Biochemist: The target is protein sidekick-1-like, from Percomorphaceae: MDERLMLREEAPSAPPKNIVASGRTNQSIMVQWQPPPEPQLNGVLRGYVLRYRLAGLPGDYQEKNISSPETNYCLLKDLIIWTQYQIQVAAFTGAGLGVYSSPVTEYTLQGGARGTV

The starting minibinder is: QKFRFEADLPELIKLMREAIEEFAAEGKSAELAIKLERVNENGERETVELPKPPPKSGMSAEELIELGSDRLEQIAKFIDSLGGWHMRLEVREQ

A model of the two together, with the target as the first chain:
């Protein structure tokens, strides 16, 4: 019935939108987003790739693959305490990975107070 | 007034503690600046200063030593996994 959506699949031509990052612990950052606008999906959404690095480094991205189109969040773990990261997100279809978002930056928490929740 | 250190991690932490304690003995607050360095594929030295975290009001010297030690350990582990980078530490009067 909806085979029209499959005729000419391409990678998304727009990034995920409304990306928000927030420190959750001293070694983690929660990232949330919304899918790319439907007209720019260009195929069947299959998931997302996050890439992130220490802010200031010229390269050395780490990546997180999310092979679930319904998932619009990711908790980045095993990060460095009290440190700023640069984060980008892209969506992918069966035709491949789309454009990465503009970078957002966020800090992990200090977390250092004993007995603090 | 500042101290600049390049050393293996255990010595770097020891030097950081001593510098922070020296500032504290003079009634001064310290801040930490961390720089990462490598030689790129063209043989050029690249230096990156990590962005300074927002200072937390009222942090004691001992709290800074604990946080700084944890941070240095975690940075060292991370850059070891990348290869090619090494760390310099500056301890400055805030």
């Amino acid at each position: 019935m909806d085979e029209r959506l499959m005729l000419r699949e391409e990678a998304p031509s727009a990034p995920p939108k409304n990306i928000v990052a927030s420190g959750r612990t001293n070694q983690s950052i929660m990232v949330q987003w919304q899918p790319p606008p439907e007209p720019q999906l260009n195929g069947v959404l299959r998931g997302y790739v996050l890439r992130y690095r220490l802010a200031g480094l010229p390269g050395d991205y780490q990546e997180k693959n999310i092979s679930s189109p319904e998932t619009n969040y990711c908790l980045l773990k095993d990060l460095i305490i009290w440190t700023q990261y640069q984060i980008q997100v892209a969506a992918f279809t069966g035709a491949g990975l789309g454009v990465y978002s503009s970078p957002v930056t966020e800090y992990t928490l200090q977390g250092g107070a004993r007995g603090t929740v | 007034q500042k101290f600049r250190f390049e050393a293996d991690l255990p010595e770097l932490i020891k030097l950081m503690r001593e510098a922070i304690e020296e500032f504290a003995a003079e009634g001064k607050s310290a801040e930490l600046a961390i720089k990462l360095e490598r030689v790129n594929e063209n043989g050029e030295r690249e230096t990156v200063e990590l962005p300074k975290p927002p200072p937390k009001s009222g942090m004691s010297a001992e709290e800074l030593i604990e946080l700084g030690s944890d941070r240095l350990e975690q940075i060292a582990k991370f850059i070891d996994s990348l290869g090619g980078w090494h760390m310099r530490l500056e301890v400055r009067e805030q």

Structural biologist: All structures and binding effects here are computed predictions, not laboratory measurements.

Biochemist: What does the first trial, Arg38Met/Asp70Asn/Gln74Arg, do to the binder?

Structural biologist: Predicted affinity falls sharply, so the start remains the running best. Gln74, in the binder's second helix, originally lies against target Ile80 and Ile81 and hydrogen-bonds to the Ile81 backbone, while Arg38 and Asp70 only graze the target. Losing that glutamine may matter most, but the variant has no reliable placement to inspect.

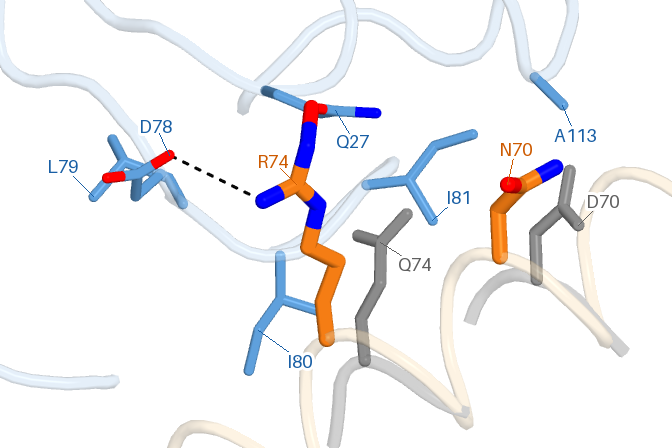
Gln74Arg and Asp70Asn, with old side chains gray, new ones orange, and target residues, including Ile80 and Ile81, blue. Only one of the repeated predictions is pictured each time, with dashes for its possible hydrogen bonds; the text follows the consensus of the predictions, so the two can differ.

Biochemist: What about Lys56Pro?

Structural biologist: It is predicted to boost binding and becomes the running best. This binder loop position trades contact with target Gln110 for packing against target Trp82. Proline plausibly suits the aromatic ring and stiffens the loop.

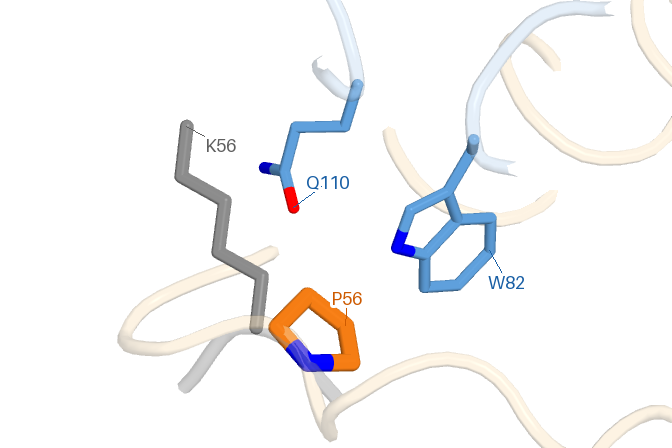
Lys56Pro beside target Trp82 and Gln110.

Biochemist: And Ile79Leu on top of that?

Structural biologist: Predicted affinity is essentially unchanged, so isoleucine stays. Neither side chain at this second-helix position keeps in contact with the target.

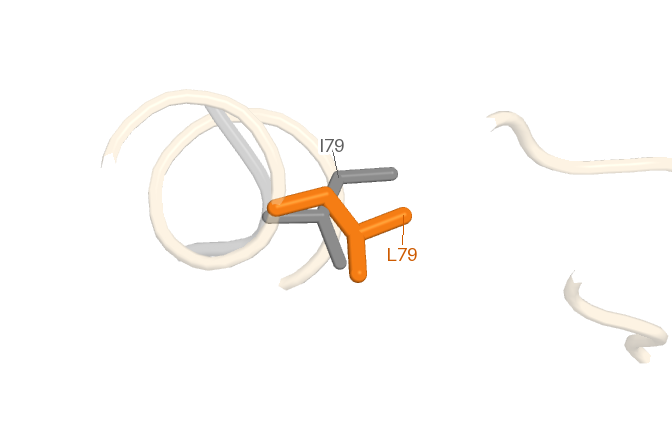
Ile79Leu, with no target residue near enough to draw.

Biochemist: How does Val48Ile/Glu66Tyr/Phe78Lys fare?

Structural biologist: It scores far below the running best. In the binder's second helix, Phe78 rests on target Leu54 and Ile80; lysine instead forms a salt bridge with target Asp60, perhaps poor compensation for nonpolar packing. Binder position 48 also shifts from target Leu57 to Pro58, position 66 leaves target Arg114, and Arg71 stops packing against target Ile81, so no single cause is isolated.

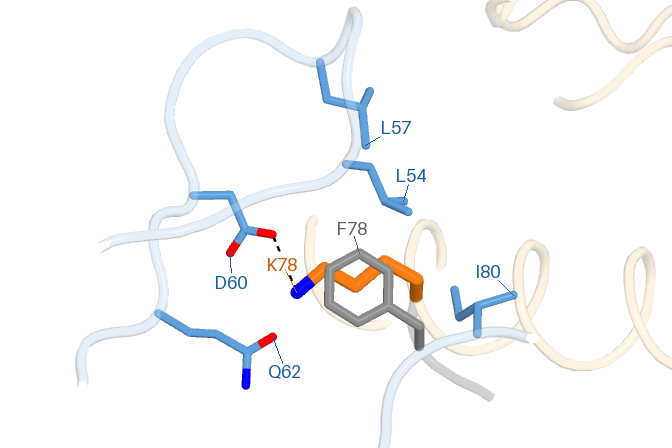
Phe78Lys among target Leu54, Asp60 and Ile80.

Biochemist: What happens with Leu50Lys/Glu62His?

Structural biologist: There is a large predicted loss, and no trustworthy bound arrangement. The binder's loop residue Leu50 only brushes target Ala55, and its helical Glu62 has no lasting contact, so the contacts don't explain this.

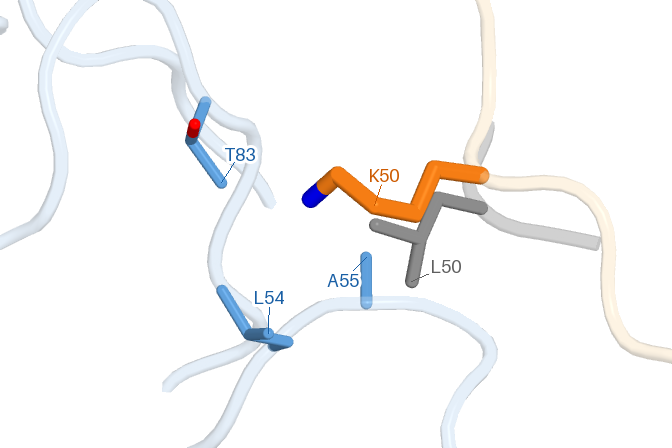
Leu50Lys near target Leu54, Ala55 and Thr83.

Biochemist: And Leu67Met?

Structural biologist: It is predicted to diminish binding. From the second helix, leucine touches target Ile81, Trp82 and Gln110. Methionine loses Ile81, although binder Val48 gains target Pro58. Leucine's branched shape probably fills this site better.

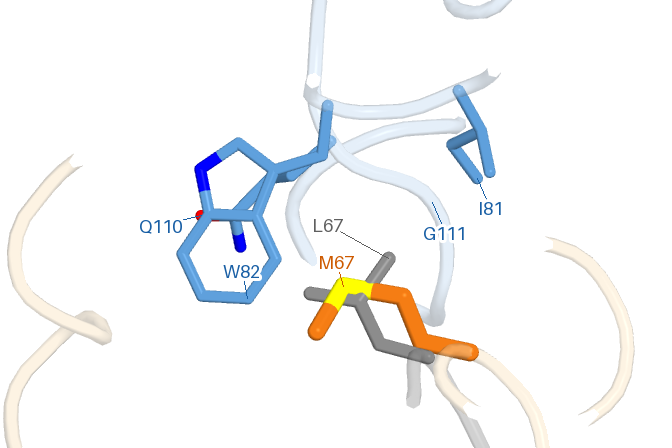
Leu67Met beside target Ile81, Trp82 and Gln110.

Biochemist: What comes of Val48Asn/Lys52Ser/Leu67His?

Structural biologist: Predicted affinity falls steeply. Binder His67 keeps target Trp82 but exchanges Ile81 and Gln110 for Gly111. Loop position 52 loses its backbone hydrogen bond to target Tyr107, and strand position 48 moves from target Gly56 and Leu57 to Pro58. Putting polar groups on nonpolar patches may contribute.

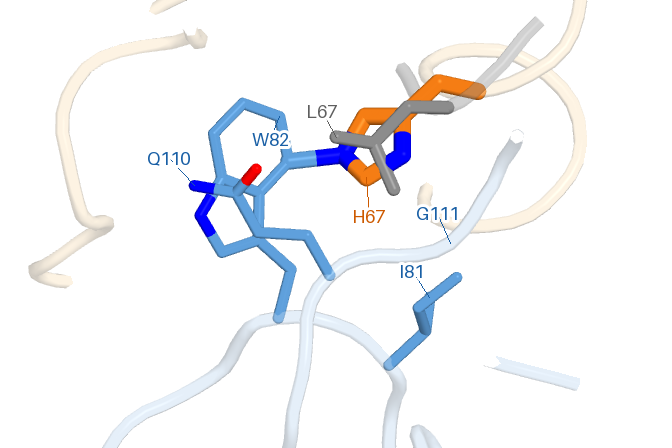
Leu67His with target Ile81, Trp82, Gln110 and Gly111.

Biochemist: How about Pro53Met/Pro56Leu/Leu82Pro?

Structural biologist: The predicted effect is strongly negative, and the binder's placement becomes uncertain. Both replaced loop prolines lie against target Trp82, and Pro53 also meets target Tyr107. Meanwhile, proline replacing binder Leu82, beside target Asp60, could distort the second helix. Any of these might be responsible.

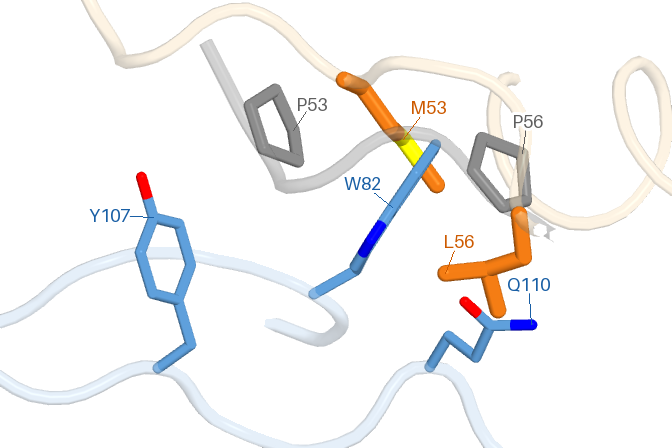
Pro56Leu and Pro53Met, overlaid on the earlier design's pose, near target Trp82, Tyr107 and Gln110.

Biochemist: What does Lys52Phe/Leu64Phe do?

Structural biologist: It brings a large predicted loss. Binder position 52 loses its backbone bond to target Tyr107, helical position 64 leaves target Trp82, and neither phenylalanine finds a steady partner. Binder Pro51, Pro56 and Leu67 also lose contacts, suggesting that the bulky rings unsettle the loop and its neighboring helix.

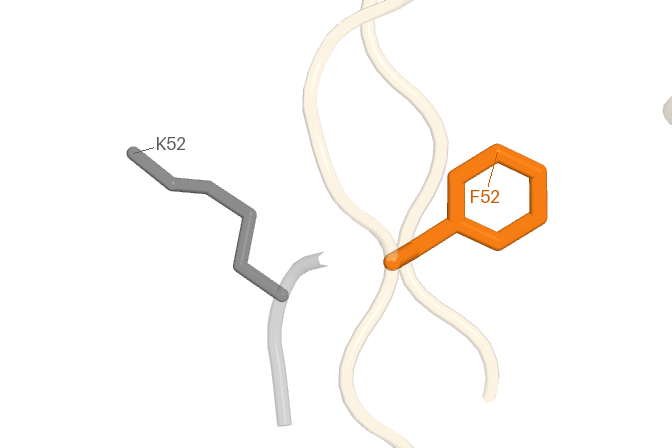
Lys52Phe, with no target residue within drawing range.

Biochemist: And Leu36Phe/Lys52Arg/Phe78Trp?

Structural biologist: This trial scores far below the running best, with no dependable model of the complex. Every side chain grows: at a strand position grazing target Leu57, a loop position bonded to target Tyr107, and a helix position against target Leu54 and Ile80. Crowding is plausible but unproven.

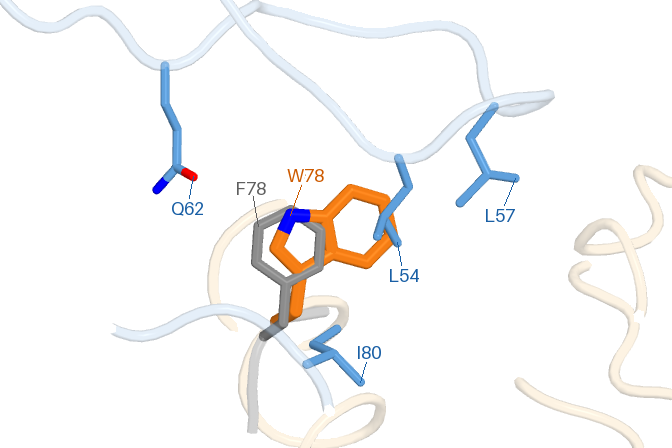
Phe78Trp among target Leu54, Leu57 and Ile80.

Biochemist: Where does Pro56Leu/Gln74Arg/Leu82Ser land?

Structural biologist: It is predicted to diminish binding greatly, and its new contacts cannot be reliably assigned. It replaces the binder residues that meet target Trp82, Ile80, Ile81 and Asp60. Both trials containing Gln74Arg fare badly, though neither isolates it.

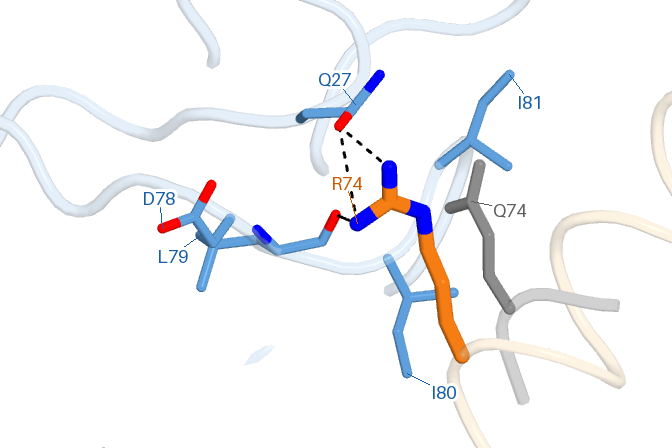
Gln74Arg near target Gln27, Ile80 and Ile81.

Biochemist: What about Val48Gln alone?

Structural biologist: Predicted affinity falls a long way. Valine, on the binder's third strand, sits against target Gly56 and Leu57; glutamine meets Leu57 and Pro58. Despite new contacts elsewhere, binder Leu82 loses target Asp60 and binder Trp85 loses target Pro58, as in the trial containing Val48Asn. A compact nonpolar residue seems to seat this edge best.

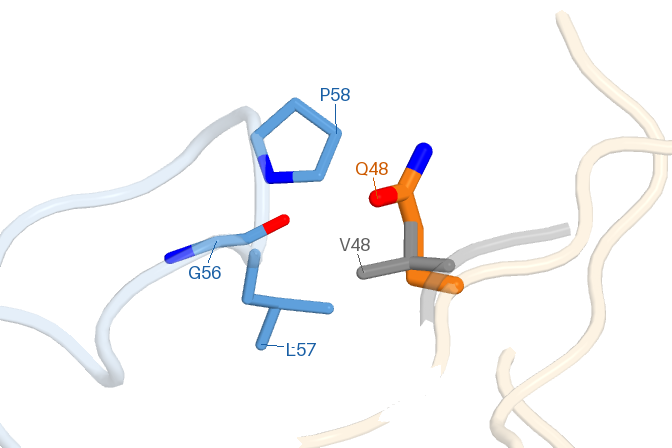
Val48Gln beside target Gly56, Leu57 and Pro58.

Biochemist: And Leu82Glu?

Structural biologist: The predicted effect is negative. The binder's leucine rests against target Asp60, whereas glutamate holds no contact, possibly because the like charges repel. Binder Val48 also loses target Gly56, although binder Arg71 gains a hydrogen bond to the backbone of target Ile81.

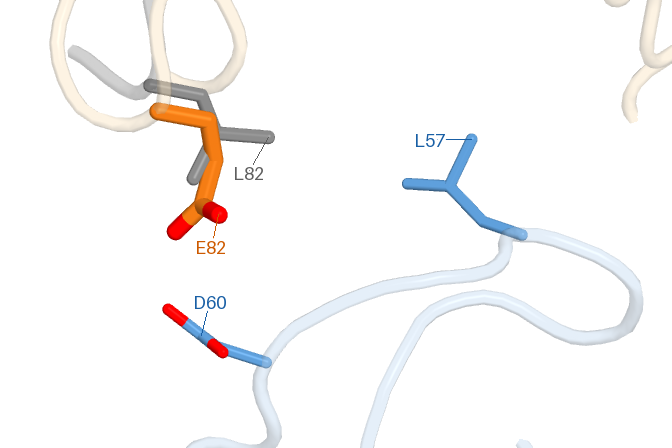
Leu82Glu near target Leu57 and Asp60.

Biochemist: What does Pro56Leu do by itself?

Structural biologist: It scores below the running best, so proline stays. Like the original lysine, leucine meets target Gln110 rather than Trp82. Binder Pro54 gains a backbone hydrogen bond to that tryptophan, but apparently this doesn't compensate. Proline's shape seems to matter more than hydrophobicity alone.

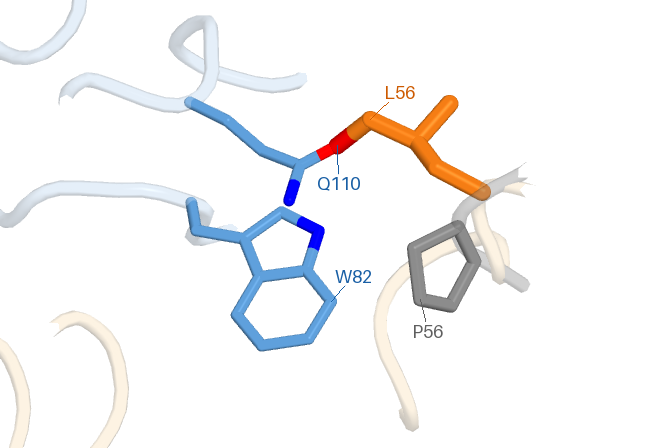
Pro56Leu with target Trp82 and Gln110.

Biochemist: How does Ser57Arg/Gly68His/Phe78His fare?

Structural biologist: It gives a predicted gain, and all three mutations enter the running best. Previously unengaged binder positions join in: loop Arg57 makes a backbone hydrogen bond with target Gln110, and helical His68 leans on target Trp82. His78 preserves phenylalanine's contacts with target Leu54 and Ile80. Hydrogen bonds also appear from binder Pro54 to target Trp82 and from binder Gln74 to target Gln27. The broader interface may explain the gain, but no mutation earns individual credit.

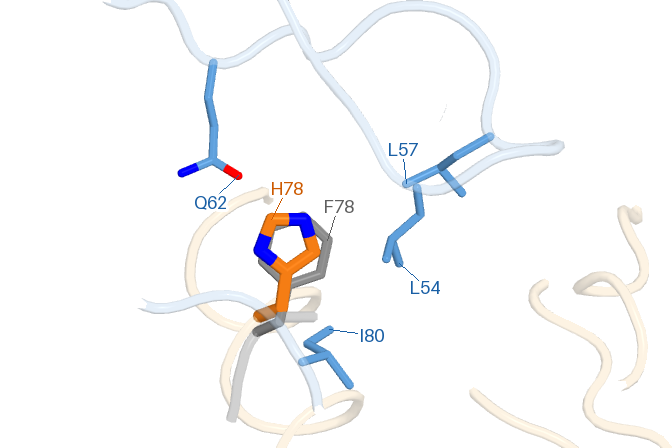
Phe78His among target Leu54, Leu57 and Ile80.

Biochemist: And Met59Leu/Asp70Glu?

Structural biologist: Predicted affinity rises, and both are kept. In the binder's second helix, Glu70 settles against target Ile81, which the shorter aspartate only skims. Conversely, loop Leu59 retains little of methionine's contact with target Gln110, and binder Gln74 loses its bond to target Gln27. Glutamate's extra reach is a plausible cause, though the effects aren't separated.

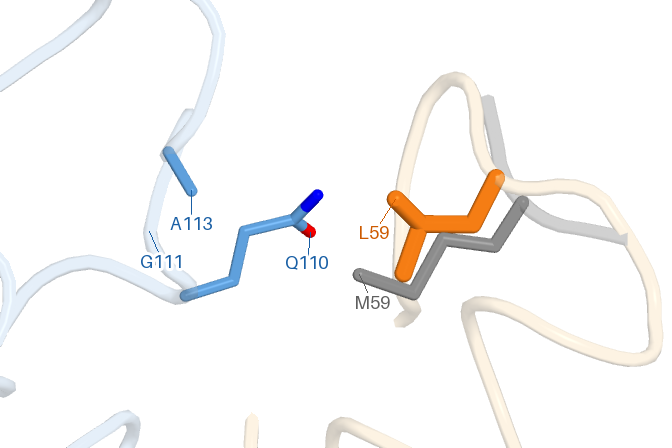
Met59Leu near target Gln110, Gly111 and Ala113.

Biochemist: Which design is best overall?

Structural biologist: The one carrying Lys56Pro/Ser57Arg/Met59Leu/Gly68His/Asp70Glu/Phe78His: QKFRFEADLPELIKLMREAIEEFAAEGKSAELAIKLERVNENGERETVELPKPPPPRGLSAEELIELHSERLEQIAKHIDSLGGWHMRLEVREQ

It scores far above the start, with a confidently predicted interface. In it, target Asp60 also forms a salt bridge with binder Arg38 and a hydrogen bond with binder Trp85.

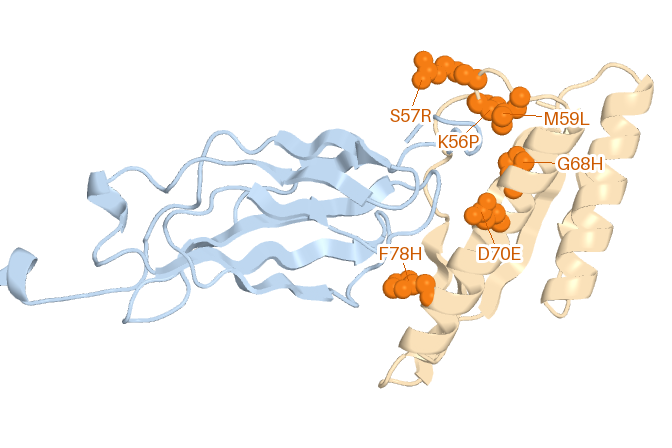
The whole final complex, with the target pale blue, the binder pale orange, and side chains differing from the start as orange spheres.

Biochemist: So what does this target want from a binder?

Structural biologist: The predictions favor close packing around the target's Ile80, Ile81 and Trp82 loop. The binder's second helix supplies branched, nonpolar Leu67 and Ile75, the ring of His68, the reach of Glu70, and Arg71 and Gln74, which both pack and hydrogen-bond to the target backbone. The binder's loop sets Pro53 and Pro56 against target Trp82, while positions 52, 54 and 57 make backbone hydrogen bonds.

Along the target's Leu54 to Asp60 stretch, the predictions favor small, nonpolar valine at binder position 48, a moderately sized ring at 78, and leucine at 82, supported by Arg38 and Trp85. They disfavor glutamine at 48, methionine at 67, lysine or leucine at 56, and a negative charge facing target Asp60. Arginine at binder position 74, lysine or tryptophan at 78, and replacements of Lys52 also look risky, though those appear only alongside other mutations.